Changing a minibinder against D-aminoacyl-tRNA deacylase

A proline, set just after a glycine in the loop between two strands, is the landmark of this site on D-aminoacyl-tRNA deacylase from Bacteria candidate phyla. The binder is a 63-residue miniprotein. All structures and effects on binding here are computed, and none has been tested at the bench.

Target sequence: MKLLIQRVSRASVFINNSLISEIENGLCVFIGFCKDDTEGIIEKGVKKLLNLRIFEDENNKMNKSVKDLNGEVLLISQFTLCADMNSGNRPSFDYAMKIENANILFEKFYDLVSKEIRIKKGVFRSLMDIQLVNHGPATFVLEIK

Starting binder: GPDRMIVIFTDPDGRTRTYRLESADFDDLDDRAARILEDNQRRFGRGDREVTALADLFVLDLR

The two are predicted to dock like this:
Amino acid sequence: MKLLIQRVSRASVFINNSLISEIENGLCVFIGFCKDDTEGIIEKGVKKLLNLRIFEDENNKMNKSVKDLNGEVLLISQFTLCADMNSGNRPSFDYAMKIENANILFEKFYDLVSKEIRIKKGVFRSLMDIQLVNHGPATFVLEIK
Amino acid sequence: GPDRMIVIFTDPDGRTRTYRLESADFDDLDDRAARILEDNQRRFGRGDREVTALADLFVLDLR
Repeated sequence: MKLLIQRVSRASVFINNSLISEIENGLCVFIGFCKDDTEGIIEKGVKKLLNLRIFEDENNKMNKSVKDLNGEVLLISQFTLCADMNSGNRPSFDYAMKIENANILFEKFYDLVSKEIRIKKGVFRSLMDIQLVNHGPATFVLEIK
Repeated sequence: GPDRMIVIFTDPDGRTRTYRLESADFDDLDDRAARILEDNQRRFGRGDREVTALADLFVLDLR
């Protein structure tokens, strides 16, 4: 499972110029499922995402998680994150999970996060315009196996 | 197998720094990422950057 994580002060999803979902302070997360990912990886990934300490405390130290801030997550499915992982310079789709199975794991990831903090999502198989403010700028690519 | 993390920091001048981390202990990855962010922000400053993206299942275009 791969996560592309952006620390944001705001992130918004538009479809056909209509606002679908928006968060303020938190994380904009693009998620991709690889061929051999199972439901067991979902709990591991949720725990790691929510406990990642990449927000400043009152002393400007990275001691706060998104959960500690009571922040928000915007979750977006991105198939190609797993398509690029093994090829170096040439993308391959052989390592990406089948789309229907990836959607099942996406919805489970969303549901598990929703029990802990506020989460919003994009629309599956839709072309999305995403507007965000990267706070840092800081970007993280997390590979969980 | 170990978890992997790439930390990407972009300074206000648009210069990108990339750090590739690997550990069997995720708490070690978390601590190292936190120190990288603190160090880069102290040395180069911090800012907000507006990003637009076009995304579906097969395309992610960050601008």

The proline is target P137. The binder's first strand pairs with the target strand that follows it, and its third strand with the one that precedes it, while its helix lies against target L52, R53, M62 and F140. Each trial changes the baseline, meaning the best design so far. Residues belong to the binder unless marked as the target's.

The first trial is A34W/V51L. A34, on the helix, packs against target M62, and V51, on the third strand, pairs with and packs against target L132. This binder should bind far less avidly than the baseline. W34 adds a hydrogen bond to the target M62 backbone and L51 keeps its contacts, but neighboring E38 loses its hold on target K61 and the M62 backbone. The bulky tryptophan may disturb the helix, though the leucine could share the blame.

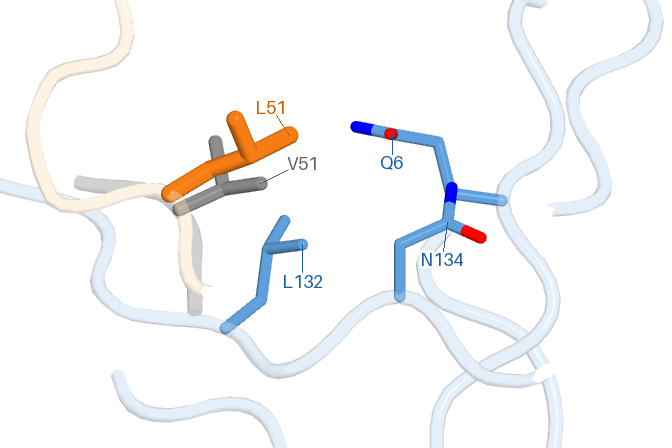
V51L beside target Q6, L132 and N134, with the old side chain gray, the new one orange and target residues blue. Each close-up shows one of several predicted models, with close polar atoms joined by dashes; a bond that most other predictions lack is treated as absent in the text.

F58L/L62K alters the binder's tail, where F58 packs against target F79 and I99 and L62 grazes target Q6. The predicted bond with the target is about as strong as the baseline's. Neither new residue makes lasting contact, so the phenylalanine's packing seems dispensable. The starting design stays.

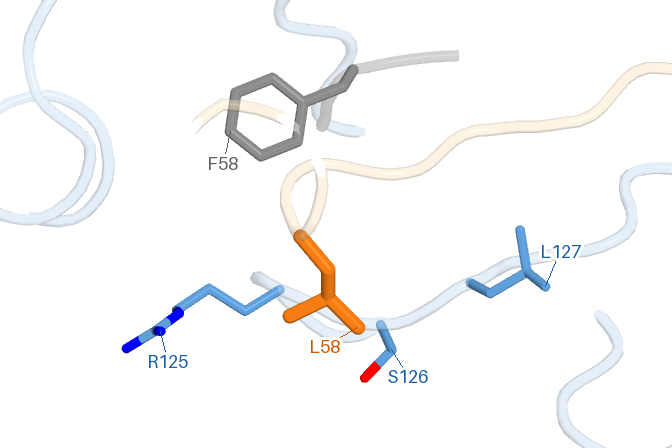
F58L near target R125, S126 and L127, with the old binder overlaid on the new pose.

In V7I/L60R, the first-strand valine rests on target F140 and the tail leucine on target F30 and Q78. Relative to the baseline, this makes a roughly equivalent binder in the prediction, and it is not kept. I7 still covers target F140, while R60 finds no stable partner, again suggesting that the tail contributes little.

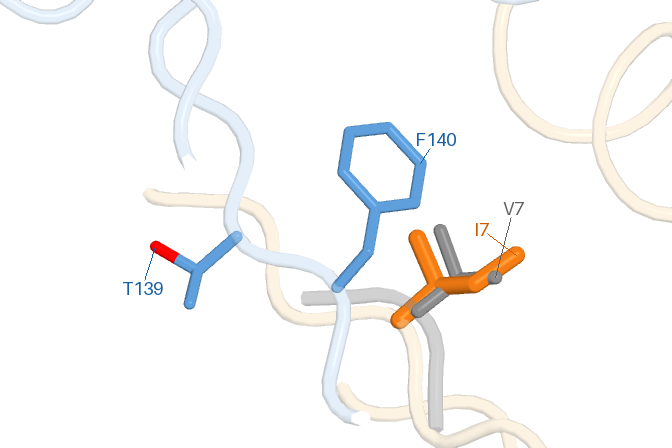
V7I with target T139 and F140.

E50D/A55K falls on the third strand. E50 only brushes target L132 and V133, while A55 pairs backbone to backbone with target M128. The computed effect on binding is a large decrease. D50 remains peripheral, but K55 loses the pairing, and adjacent D56 and L57 lose some packing. A long, charged side chain may not fit at this end of the strand.

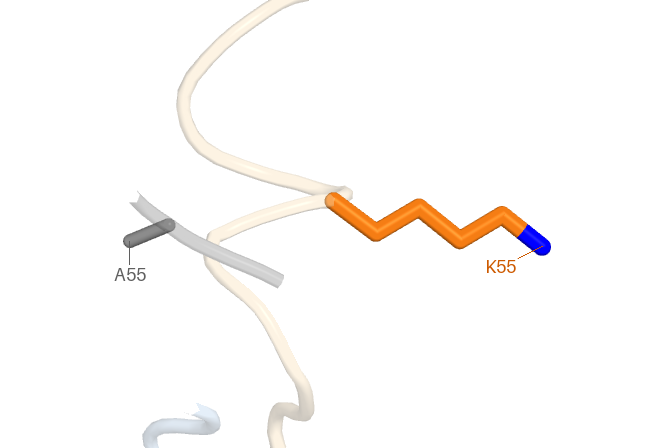
A55K, with the old binder overlaid on the new pose and no target residue near enough to draw.

Next is D30T/V51A. D30, on the helix, packs against target L52 and R53, and holds that arginine by a salt bridge and a hydrogen bond to its backbone. V51 lies on target L132. Following these changes, the complex shows improved predicted binding, and this becomes the baseline. T30 keeps the packing without the polar bonds, and A51 keeps both pairing and packing. Threonine may suit the partly nonpolar patch at target L52, but the contacts do not reveal which change helps.

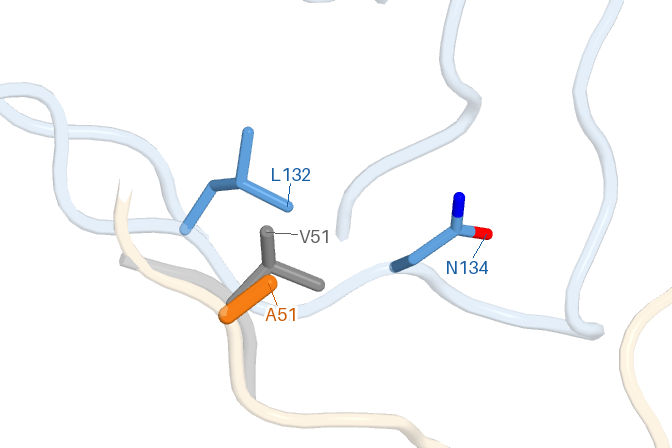
V51A with target L132 and N134.

D48E/A53S returns to the third strand. D48 packs against target V133 and H135 and hydrogen-bonds to the histidine, while A53 pairs with target I130. The resulting binder is expected to bind much less avidly than the baseline. The pose shifts. E48 still reaches target H135 and adds a hydrogen bond to target S9, but S53 loses its pairing. Either the longer acid or a hydroxyl beside the nonpolar isoleucine could unseat the strand.

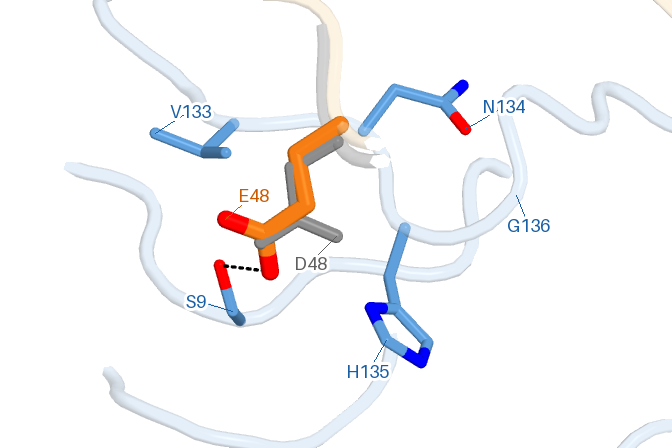
D48E among target S9, V133, N134, H135 and G136.

D48A/F58L replaces the same partner of target H135, along with F58, which has no steady contact in this baseline. In this variant the modeled bond is far weaker. A48 cannot hydrogen-bond to the histidine, L58 stays free, and the binder shifts. Since F58L was tolerated earlier, losing the aspartate is the likelier cause.

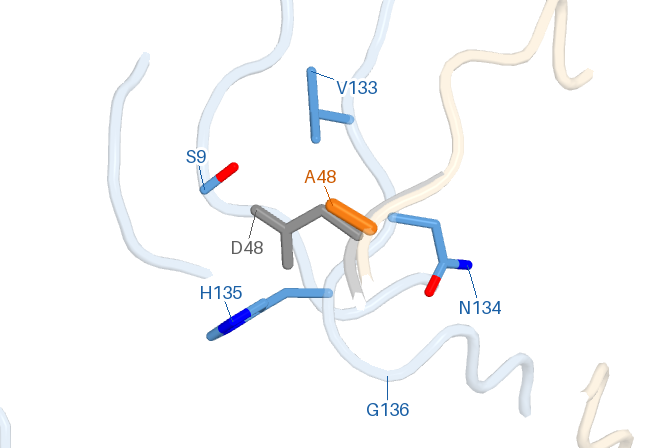
D48A among target S9, V133, N134, H135 and G136.

I6E/F9V alters the first strand, where I6 pairs with and packs against target V141 and F9 lies on target P137. Relative to the baseline, it makes a poorer predicted binder. E6 keeps the backbone bond but not the packing, and V9 hardly reaches the proline. Both give up nonpolar contact, which probably accounts for the loss.

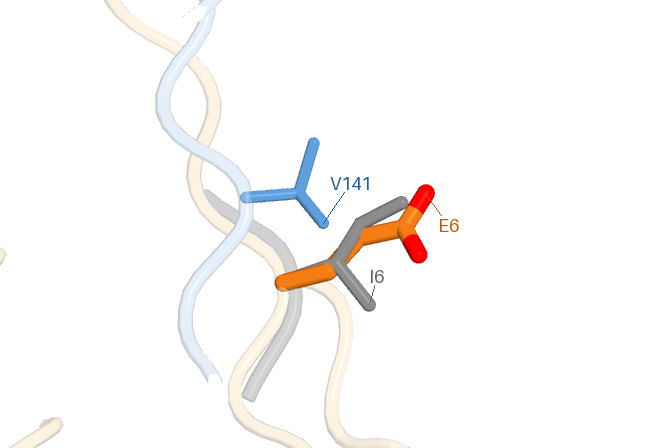
I6E beside target V141.

In R46L/A55S, the loop arginine forms a salt bridge with target E56, and the alanine pairs with and packs against target M128. The predicted effect is a decrease in binding. L46 trades the salt bridge for packing on target H135 and G136, while S55 comes away from the target as K55 did. Position 55 may need to be both small and nonpolar, though the lost charge pair could also matter.

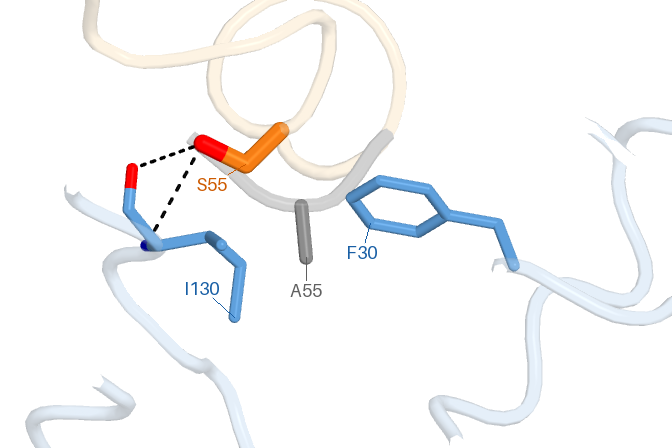
A55S near target F30 and I130, with the old binder overlaid on the new pose.

I8S/D48L touches both pairing strands: I8 pairs with and packs against target T139, and D48 holds target H135. After these changes, predicted binding is severely impaired. The binder cannot be placed with confidence, so there are no new contacts to interpret. Weakening both strands at once is a plausible cause.

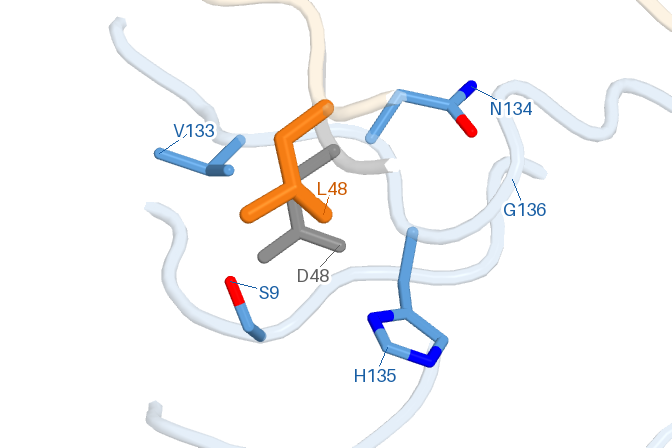
D48L with target S9, V133, N134, H135 and G136.

A51E/D56S changes the alanine on target L132 and an aspartate whose backbone hydrogen-bonds to target Q78. This binder should bind about as avidly as the baseline, which stays. E51 keeps the pairing and adds hydrogen bonds to target Q6 and N134, while S56 makes only glancing contact. Gain and loss may cancel, but position 51 apparently has room for a long polar side chain.

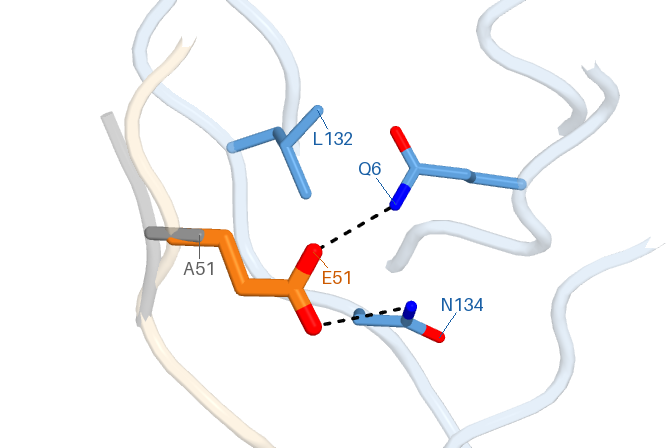
A51E with target Q6, L132 and N134.

F9L/A53K replaces the ring on target P137 and the alanine paired with target I130. The computed bond with the target is much weaker than the baseline's. L9 packs against target A138 instead, K53 loses the pairing, and the pose moves. Serine and lysine have now both accompanied the same break at 53, suggesting a preference for alanine.

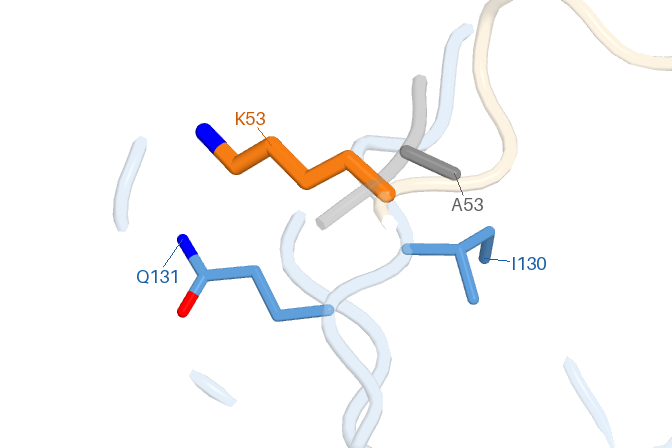
A53K near target I130 and Q131, with the old binder overlaid on the new pose.

In R49G/L60I, the third-strand arginine pairs with target N134 and the tail leucine just touches target L4. Against the baseline, this is modeled as a far poorer binder. I60 finds target V141, but G49 loses contact, the pose shifts, and A53 comes unpaired too. Glycine is a flexible, poor strand former, so the strand probably loosens.

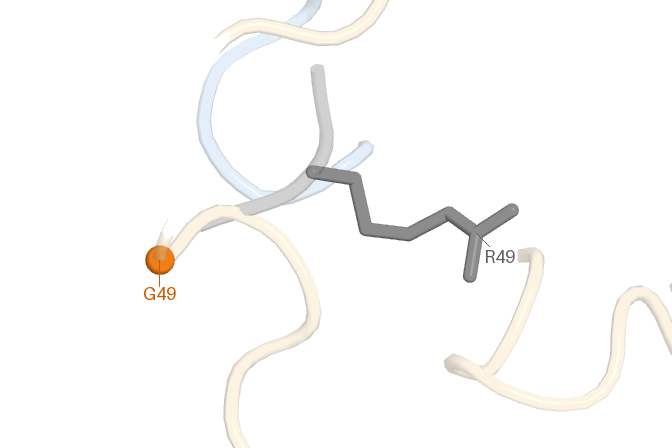
R49G, with the old binder overlaid on the new pose and no target residue within drawing range.

L37V/R49F changes a helix leucine that packs against target M62, A138 and F140, and the same arginine paired with target N134. The expected effect is an increase in binding, and the design becomes the baseline. V37 keeps the leucine's partners, and F49 retains the pairing while packing onto target G136 and P137. Aromatic rings sit well against glycine and proline, which may explain the gain, although the valine could contribute.

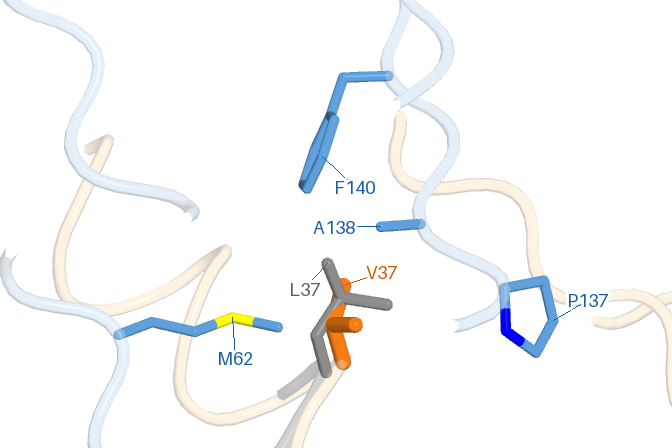
L37V against target M62, P137, A138 and F140.

Q41D/G47H addresses that same target loop. Q41, on the helix, packs against target G136 and hydrogen-bonds to the P137 backbone, while G47 has a backbone bond to G136. With these changes the complex shows greatly impaired predicted binding. H47 keeps its bond and gains packing on the proline, but D41 barely reaches the target. Aspartate is shorter than glutamine and has no side-chain donor for a backbone carbonyl, making it the likelier culprit.

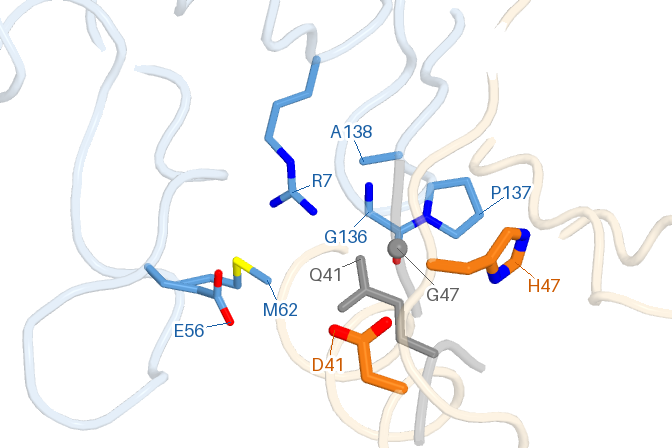
G47H and Q41D among target R7, E56, M62, G136, P137 and A138.

F9Y/Q41D replaces two partners of target P137, the packing ring and the hydrogen-bonding amide. The binder should bind far less avidly than the baseline. Y9 still covers the proline, but D41 loses the hydrogen bond and lies close to target E56. Repulsion between the acids may add to the cost.

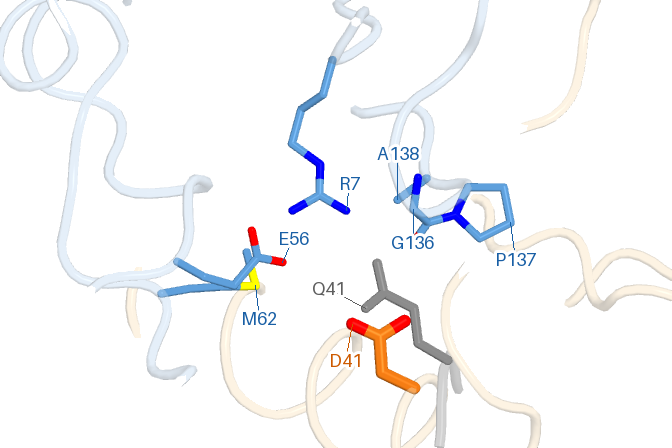
Q41D with target R7, E56, M62, G136, P137 and A138.

Q41D/D48A alters the residues that hydrogen-bond to target P137 and H135, respectively. In this variant the predicted bond is much weaker than in the baseline. D41 again sits near target E56, and A48 only skims the surface. Both hydrogen bonds are gone, which probably leaves the target loop poorly held.

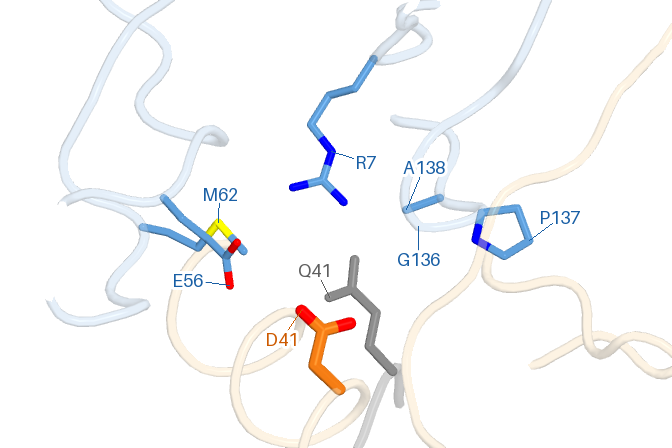
Q41D in the D48A variant, with target R7, E56, M62, G136, P137 and A138.

F9W/F49R changes the rings that both pack against target P137, with F49 also covering target G136. Relative to the baseline, the result is a much poorer predicted binder. W9 spreads over target G136, P137 and A138, and R49 keeps its pairing and the proline contact, but I8 and A33 lose their packing. The result fits a benefit from F49, though crowding by tryptophan could also explain it.

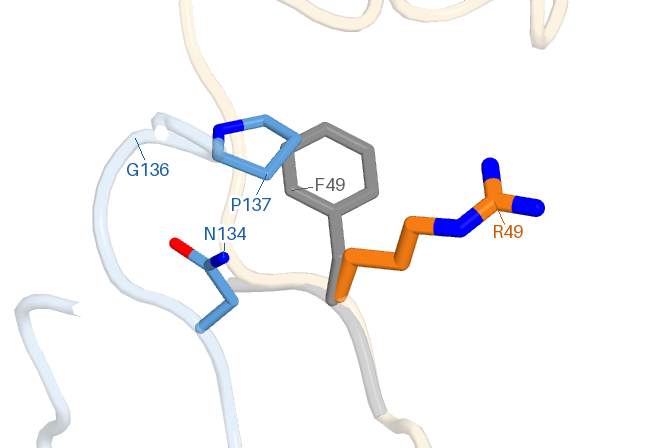
F49R beside target N134, G136 and P137.

Q41D/D61E combines a change to the glutamine on target G136 and P137 with one to a tail aspartate that has no settled contact. The computed change in binding is a large decrease. E61 is equally detached, while D41 loses the hydrogen bond, and M5 and A33 leave target F140. With so mild a companion change, this is the clearest sign that Q41D itself is costly.

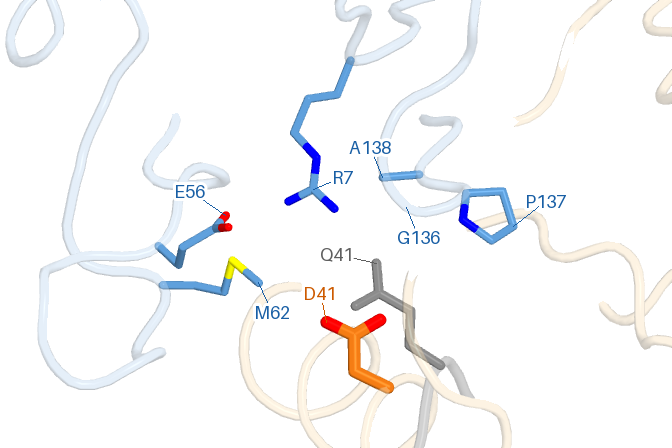
Q41D in the D61E variant, with target R7, E56, M62, G136, P137 and A138.

The best design overall carries D30T/L37V/R49F/V51A. It is predicted to bind far better than the start, and its modeled interface is confident.

Final binder: GPDRMIVIFTDPDGRTRTYRLESADFDDLTDRAARIVEDNQRRFGRGDFEATALADLFVLDLR

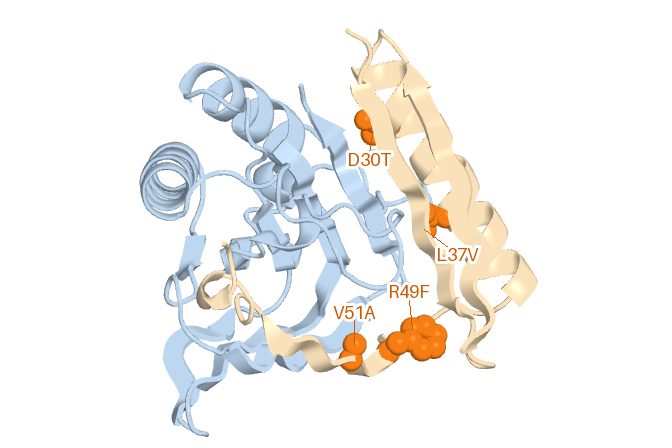
The final complex, with the target pale blue, the binder pale orange and side chains that differ from the start as orange spheres.

The predictions favor a binder that pairs with both target strands and grips the loop between them. On the first strand, they favor nonpolar side chains at 6, 7 and 8 against target V141, F140 and T139. On the third, they favor alanines at 53 and 55, facing target F30, I130 and M128, while 51 is more permissive. Around the loop, they favor phenylalanines at 9 and 49 on target P137, glutamine at 41 for the proline's backbone, and aspartate at 48 for target H135. On the helix, compact T30, A34 and V37 suit the patch formed by target L52, M62 and F140, with D27 and D31 pairing with target R53.

Because changes came in pairs, these individual preferences are inferences. The predictions argue against aspartate at 41, any of the tested replacements at 48, glycine at 49, and serine or lysine at 53 or 55. The tail appears to tolerate change, with little to gain from it.